Mutating a nanobody against a yeast DUF1687 protein

The target is a DUF1687-domain-containing protein from a yeast. The site spans a strand and its adjoining loop, a helix, and the long loop beyond that helix.

Target sequence: MSLFRTLQHSPATLTIFHDATIPLSNILYKALSRAHFNLKDNSKHEFQIDLMQNKMPTLDQYQSLVRNCLPDSRSKSILHGCYPFLHDRRTSGSSHSEIVTTRGLGHHRGTFSEGEYSIIYDAFNKLHEGKATGKVDIEPSEIFRAPLVVDWDQNKIANDEESLVEILQKYTAE

Starting nanobody: DVQLQASGGGSVQAGGSLRLSCVASQNVLNSFSSGWYRQVPGSQRERVALILDELAIVAGSVEGRFTISRDNAKNSIYLQMNNLKPEDSAVYYCRADASGDYWGQGTQVTVSS

The two are predicted to dock like this:
Amino acid sequence: MSLFRTLQHSPATLTIFHDATIPLSNILYKALSRAHFNLKDNSKHEFQIDLMQNKMPTLDQYQSLVRNCLPDSRSKSILHGCYPFLHDRRTSGSSHSEIVTTRGLGHHRGTFSEGEYSIIYDAFNKLHEGKATGKVDIEPSEIFRAPLVVDWDQNKIANDEESLVEILQKYTAE
Amino acid sequence: DVQLQASGGGSVQAGGSLRLSCVASQNVLNSFSSGWYRQVPGSQRERVALILDELAIVAGSVEGRFTISRDNAKNSIYLQMNNLKPEDSAVYYCRADASGDYWGQGTQVTVSS
Repeated sequence: MSLFRTLQHSPATLTIFHDATIPLSNILYKALSRAHFNLKDNSKHEFQIDLMQNKMPTLDQYQSLVRNCLPDSRSKSILHGCYPFLHDRRTSGSSHSEIVTTRGLGHHRGTFSEGEYSIIYDAFNKLHEGKATGKVDIEPSEIFRAPLVVDWDQNKIANDEESLVEILQKYTAE
Repeated sequence: DVQLQASGGGSVQAGGSLRLSCVASQNVLNSFSSGWYRQVPGSQRERVALILDELAIVAGSVEGRFTISRDNAKNSIYLQMNNLKPEDSAVYYCRADASGDYWGQGTQVTVSS
């Protein structure tokens, strides 16, 4: 390994977990893409877009999110909103579905254990593979619901236009 | 031929419990998905609980009250129903989505107030 650098030598990475079937996800992806296209020459704060279409965070990414990106109740609410089976969704709408694991999981907790996340991750990916067969009557978005934007350099997350604007202020500042 | 036999229904007072069983004549319940649906006369069948690989999916209307489980050695799945409400009254059907789409004959659950 020959890479011994400060962060100043590479652009930031903004990951978007994107689902083109979800209108809000399209809005955020377009806003992120526009901000990237409008980056000024010689900008001190550049970023690259890491597009994760029809993907959810890996276990390692999830653990990084929980460790680094949840300093307050707002950020916790953003991450909770990406997993619709969590209890807090009951207060916000008409959802009456809840996903639980066969290992007795499904309690209303803010974070998943490693084992819980592996089960959910595998199910999400198998649902995407299985949707071509048309036999399962549950959508991957019931497990993980895009959009989620992660700025790994600022340790900030976004799931709506307001939170995305806050992330992008660093890159659009005068 | 694959046969799914559902049992364990009956009449119970509100707040009571029942445990439904579904036994398969062949190993089709260890498939990509299997689970329980219910139907009230005049309505469409609705999903109650599914097992998708190792993930259990439970309808919000029965959250915290119903638990699905699988016993592959007995070719069976189960639905433990606690704190039953009159609106849970329905015919409950088990289903397996394997090499084909298989349905049990149903078992009646009746919850009186």

Residues are numbered sequentially along each chain, without an antibody scheme. Every structure and binding change here is computed, not measured. Each round mutates the parent, meaning the best design so far.

The first round makes D53E and L55N in CDR2. The binder's Asp53 forms a salt bridge with target Lys126, and its Leu55 nestles among target Ile99, Thr101, Ile119, Ala123 and Ile143. Which is predicted to bind more tightly, variant or parent? The parent, by far. The variant has no reliable pose, plausibly because polar asparagine suits that greasy pocket poorly.

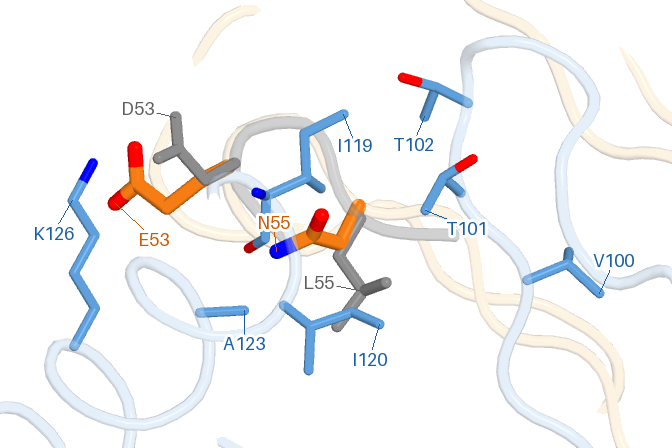
D53E and L55N laid onto the parent's pose near target Ile119, Ala123 and Lys126, with old side chains gray, new ones orange and target residues blue. Each close-up shows one of several predicted models, with close polar atoms joined by dashes; a bond that most other predictions lack is treated as absent in the text.

D53G removes the same salt bridge, while I57V shortens a binder side chain touching target Ile99 and Ile138. Is this variant predicted to be stronger or weaker? Stronger, and it becomes the parent. Gly53 only grazes Lys126, and Val57 keeps Ile138 but loses Ile99. These contacts don't explain the gain, though the bridge seems dispensable.

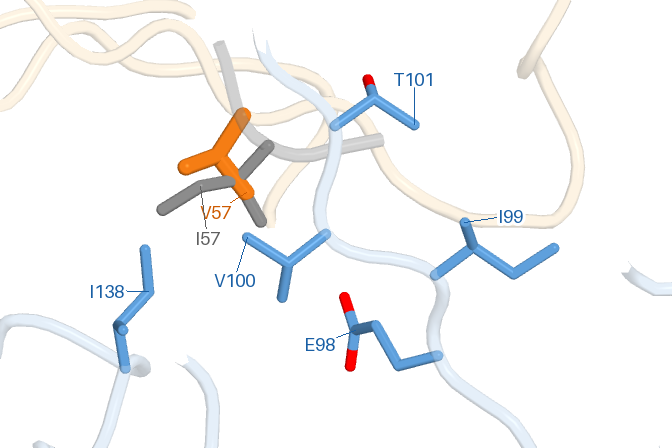
I57V beside target Ile99 and Ile138.

In CDR3, the binder's Arg95 hydrogen-bonds to the backbone of target Lys135, and its Asp101 rests on target Gly134. Do R95T and D101N hurt predicted binding? Yes, badly. No convincing pose emerges. Threonine may be too short to reach the loop as arginine does.

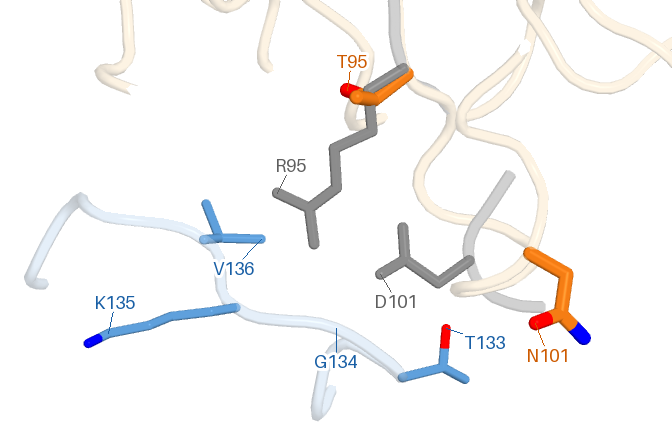
R95T and D101N laid onto the parent's pose, by target Gly134 and Lys135.

Next come L52R and G100R. The binder's Leu52 lies against target Ala123 and Leu127, and its Gly100 backbone hydrogen-bonds to target Thr133. Is predicted binding up, down or flat? Sharply down, with no dependable pose. A charge on a hydrophobic helix face could be responsible, as could bulk replacing glycine.

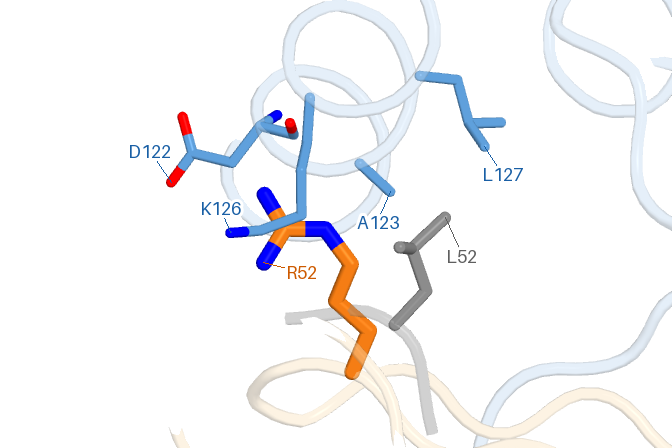
L52R laid onto the parent's pose, against target Ala123 and Leu127.

L55F enlarges the binder leucine touching target Ile119, Ala123 and Ile143, and A56H replaces an alanine that brushes target Thr101 and Thr102. Is this worth synthesizing for tighter binding? No, it is predicted to bind much worse. Its placement is uncertain, and the rings may simply not fit.

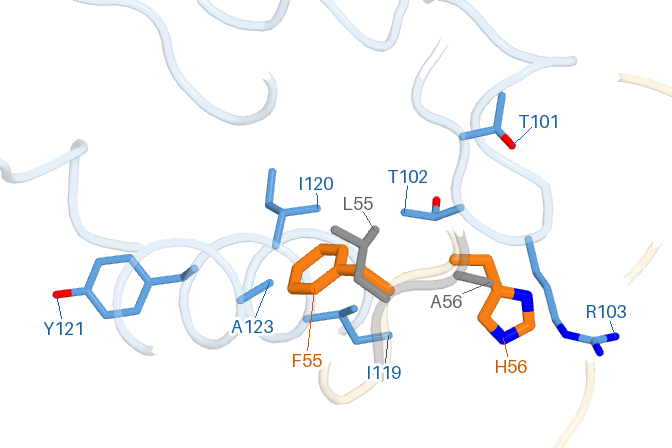
L55F and A56H laid onto the parent's pose, near target Thr101, Thr102 and Ile119.

V58L alters a binder residue with no consistent target contact, and R95F removes the arginine bonded to target Lys135's backbone. Is this a stronger binder? No, it is predicted to be weaker. Leu58 gains a backbone hydrogen bond with target Glu98, and Phe95 leans on Lys135 and Val136. That packing may be a poor substitute for arginine's polar contact.

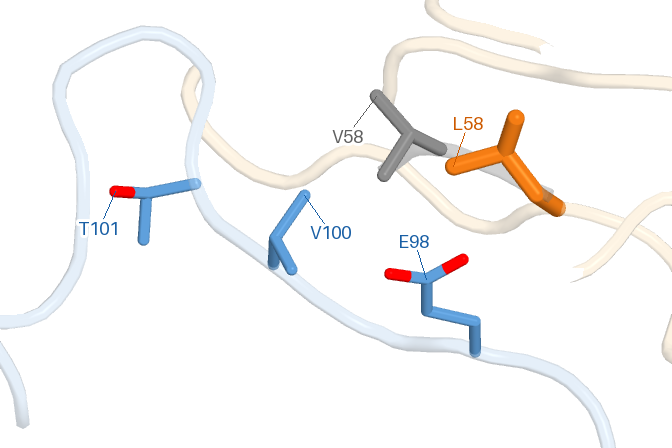
V58L beside target Glu98, Val100 and Thr101.

V57I restores the binder's original isoleucine where valine touches target Ile138. D97Q replaces an aspartate hydrogen-bonded to target Thr133 and the Gly134 backbone. Which should bind more tightly, variant or parent? The variant is predicted to, and both mutations carry forward. Ile57 still touches Ile138, and Gln97 only skims target Val136 and Asp137. However, the binder's Tyr37 gains a hydrogen bond and its Arg95 a salt bridge with Asp137, perhaps helped by losing a nearby negative charge.

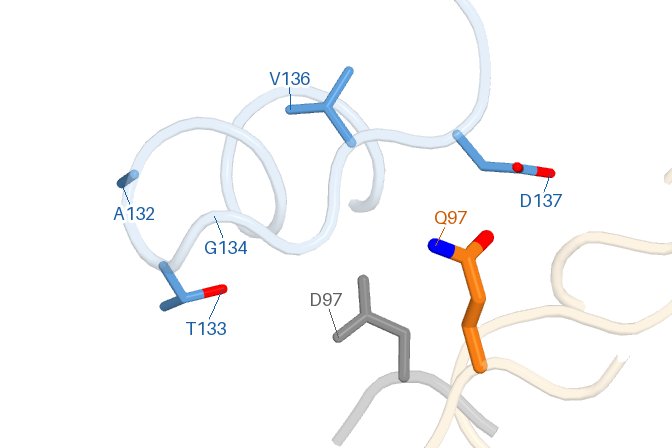
D97Q by the target loop from Ala132 to Asp137.

The binder's Phe32 in CDR1 covers target Lys126 and Gly130, while its Ala59 hardly reaches target Glu98. Do F32S and A59R make a stronger or weaker binder? Much weaker, in the prediction. Ser32 has no lasting contact, Arg59 only brushes target Ser95 through Glu98, and the binder's Arg95 loses its salt bridge. Losing the ring's packing is a likely contributor.

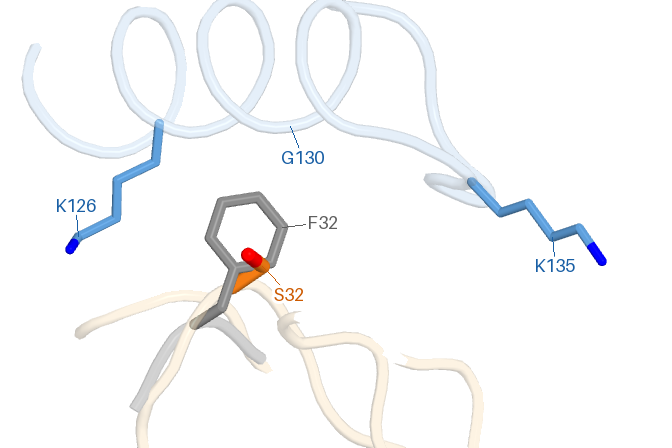
F32S near target Lys126 and Gly130.

Now consider L50I and A56S. The binder's Leu50 touches target Ile138, and its Ala56 pairs backbones with target Val100 while resting on Thr101. Do they hurt predicted binding? Yes. Ile50 keeps its contact, but Ser56 loses the backbone hydrogen bond, suggesting a looser hold on the strand.

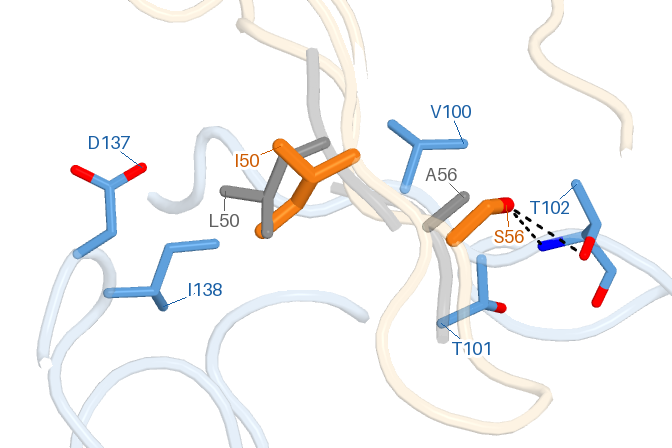
L50I and A56S with target Val100, Thr101 and Ile138.

E54Q neutralizes a binder glutamate that forms a salt bridge with target Arg103 and touches Ile119. A56Q replaces the alanine paired with target Val100. Up, down or flat? Predicted binding goes down. Gln54 keeps Ile119 but loses the bridge, while Gln56 bonds to target Thr102 instead of Val100. The binder's Leu55 also loses target Ile143, so the loop may sit less snugly.

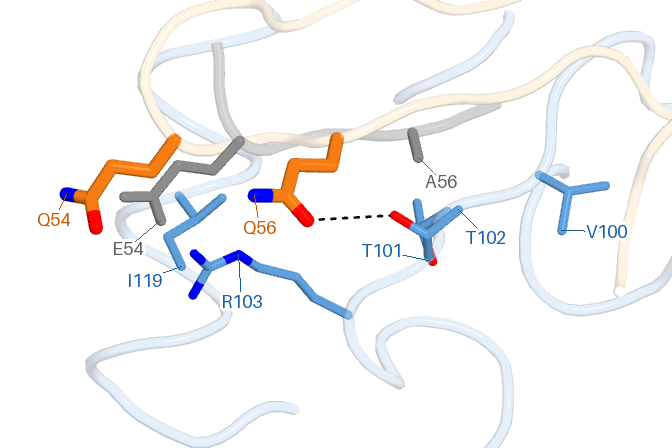
E54Q and A56Q near target Val100, Thr102 and Arg103.

L55A trims the binder leucine, now surrounded by target Phe85, Ile99, Ile119, Ala123 and Ile143, and A56G trims its neighbor on target Val100 and Thr101. Is this one worth making? No, predicted binding is far poorer. The pose is unresolved, as might follow from an emptied pocket and a floppier loop.

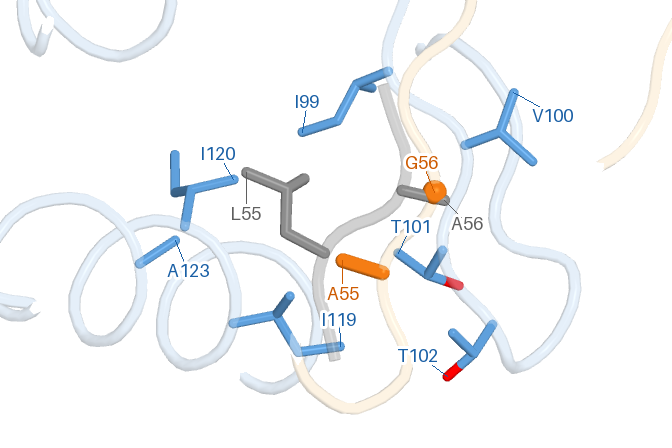
L55A and A56G laid onto the parent's pose, by target Ile99, Val100 and Ile119.

I51Y changes a binder residue with no regular target contact, and L55I swaps the pocket leucine for its isomer. Is the result stronger? No, it is modelled as much weaker. Tyr51 finds no steady partner either. Ile55 keeps target Ile99, Ile119 and Ala123 and adds Thr101, but loses Phe85 and Ile143. Shape may matter as much as greasiness, though tyrosine could share the blame.

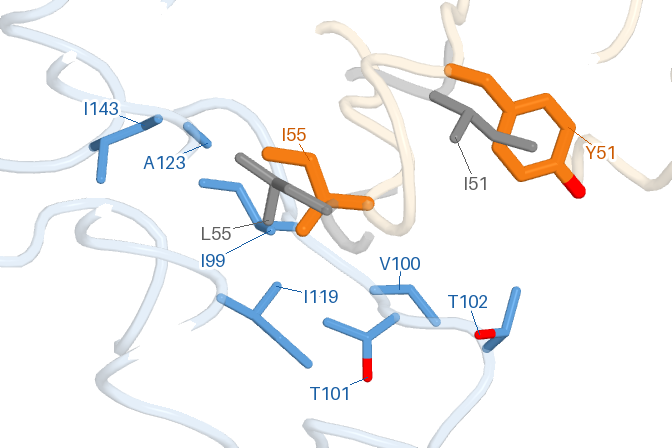
I51Y and L55I with target Ile99, Ile119 and Ile143.

E54H and A56H revisit the binder residues holding target Arg103 and Val100. Does the prediction favor variant or parent? The parent. His54 touches target Ile119 without the salt bridge, His56 pairs with target Thr102, and Leu55 again loses Ile143. The echo of the glutamine pair suggests the same loss of charge and fit.

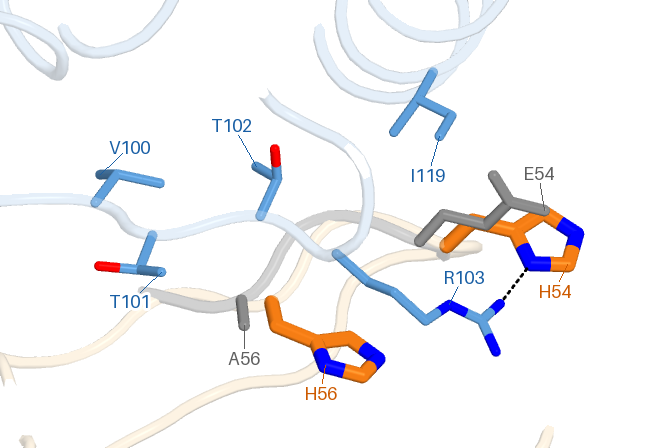
E54H and A56H near target Thr102, Arg103 and Ile119.

F32V shrinks the binder ring on target Lys126 and Gly130, and R95N removes the salt bridge to target Asp137. Stronger or weaker? Predicted to be far weaker, with no trustworthy pose. Both shorter side chains probably give up useful contacts around the target's long loop.

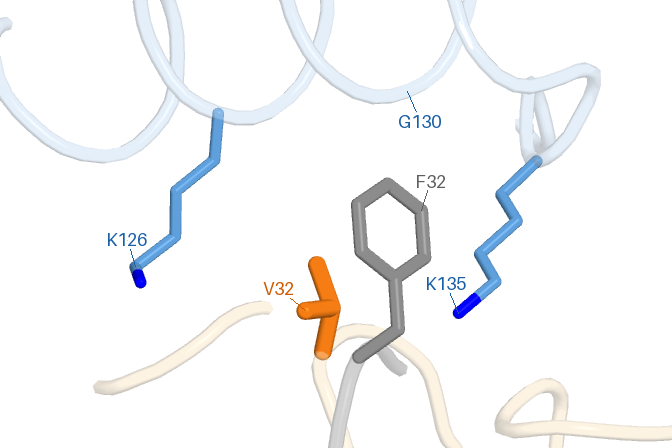
F32V laid onto the parent's pose, near target Lys126, Gly130 and Lys135.

L50P replaces the binder leucine on target Ile138, and I51V shortens its neighbor, which has no stable target contact. Do they hurt predicted binding? No, they help, and both are kept. Pro50 retains Ile138, Val51 meets target Thr102, and the binder's framework Arg70 gains packing and a backbone hydrogen bond there. Proline's rigidity or valine's smaller size may let the nanobody settle closer.

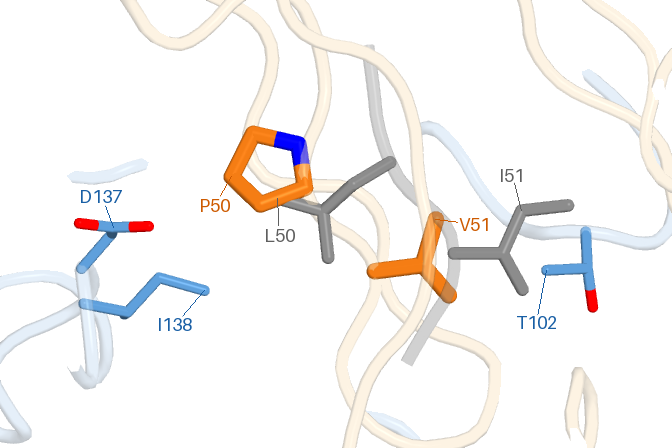
L50P and I51V with target Thr102, Asp137 and Ile138.

That variant is the best overall. It carries L50P, I51V, D53G and D97Q, has a confidently modelled interface, and is predicted to bind far better than the starting design.

Final nanobody: DVQLQASGGGSVQAGGSLRLSCVASQNVLNSFSSGWYRQVPGSQRERVAPVLGELAIVAGSVEGRFTISRDNAKNSIYLQMNNLKPEDSAVYYCRAQASGDYWGQGTQVTVSS

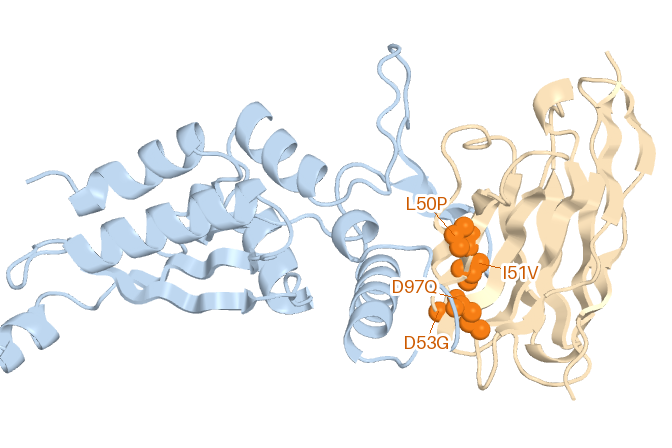
The final complex, with the target pale blue, the binder pale orange and side chains that differ from the start as orange spheres.

What does this target want? Mutations came in pairs, so single-position preferences are inferences. The predictions favor a hydrophobic core in CDR2: the binder's Leu55 among target Ile99, Ala123 and Ile143, its Leu52 on target Ala123 and Leu127, and its Pro50 and Ile57 on target Ile138. They also favor a small Ala56 paired with target Val100's backbone, a compact Val51 by target Thr102, and an aromatic Phe32 over target Lys126 and Gly130.

Around that core, they favor complementary charges: the binder's Glu54 for target Arg103, and its Arg95 for target Asp137, supported by framework Tyr37 and Arg47. Binder positions 53 and 97 do well with glycine and glutamine in place of aspartate. What the predictions discourage is reshaping Leu55, shrinking Phe32, replacing Ala56, removing the charge at 54 or 95, and putting arginines at 52 and 100 together.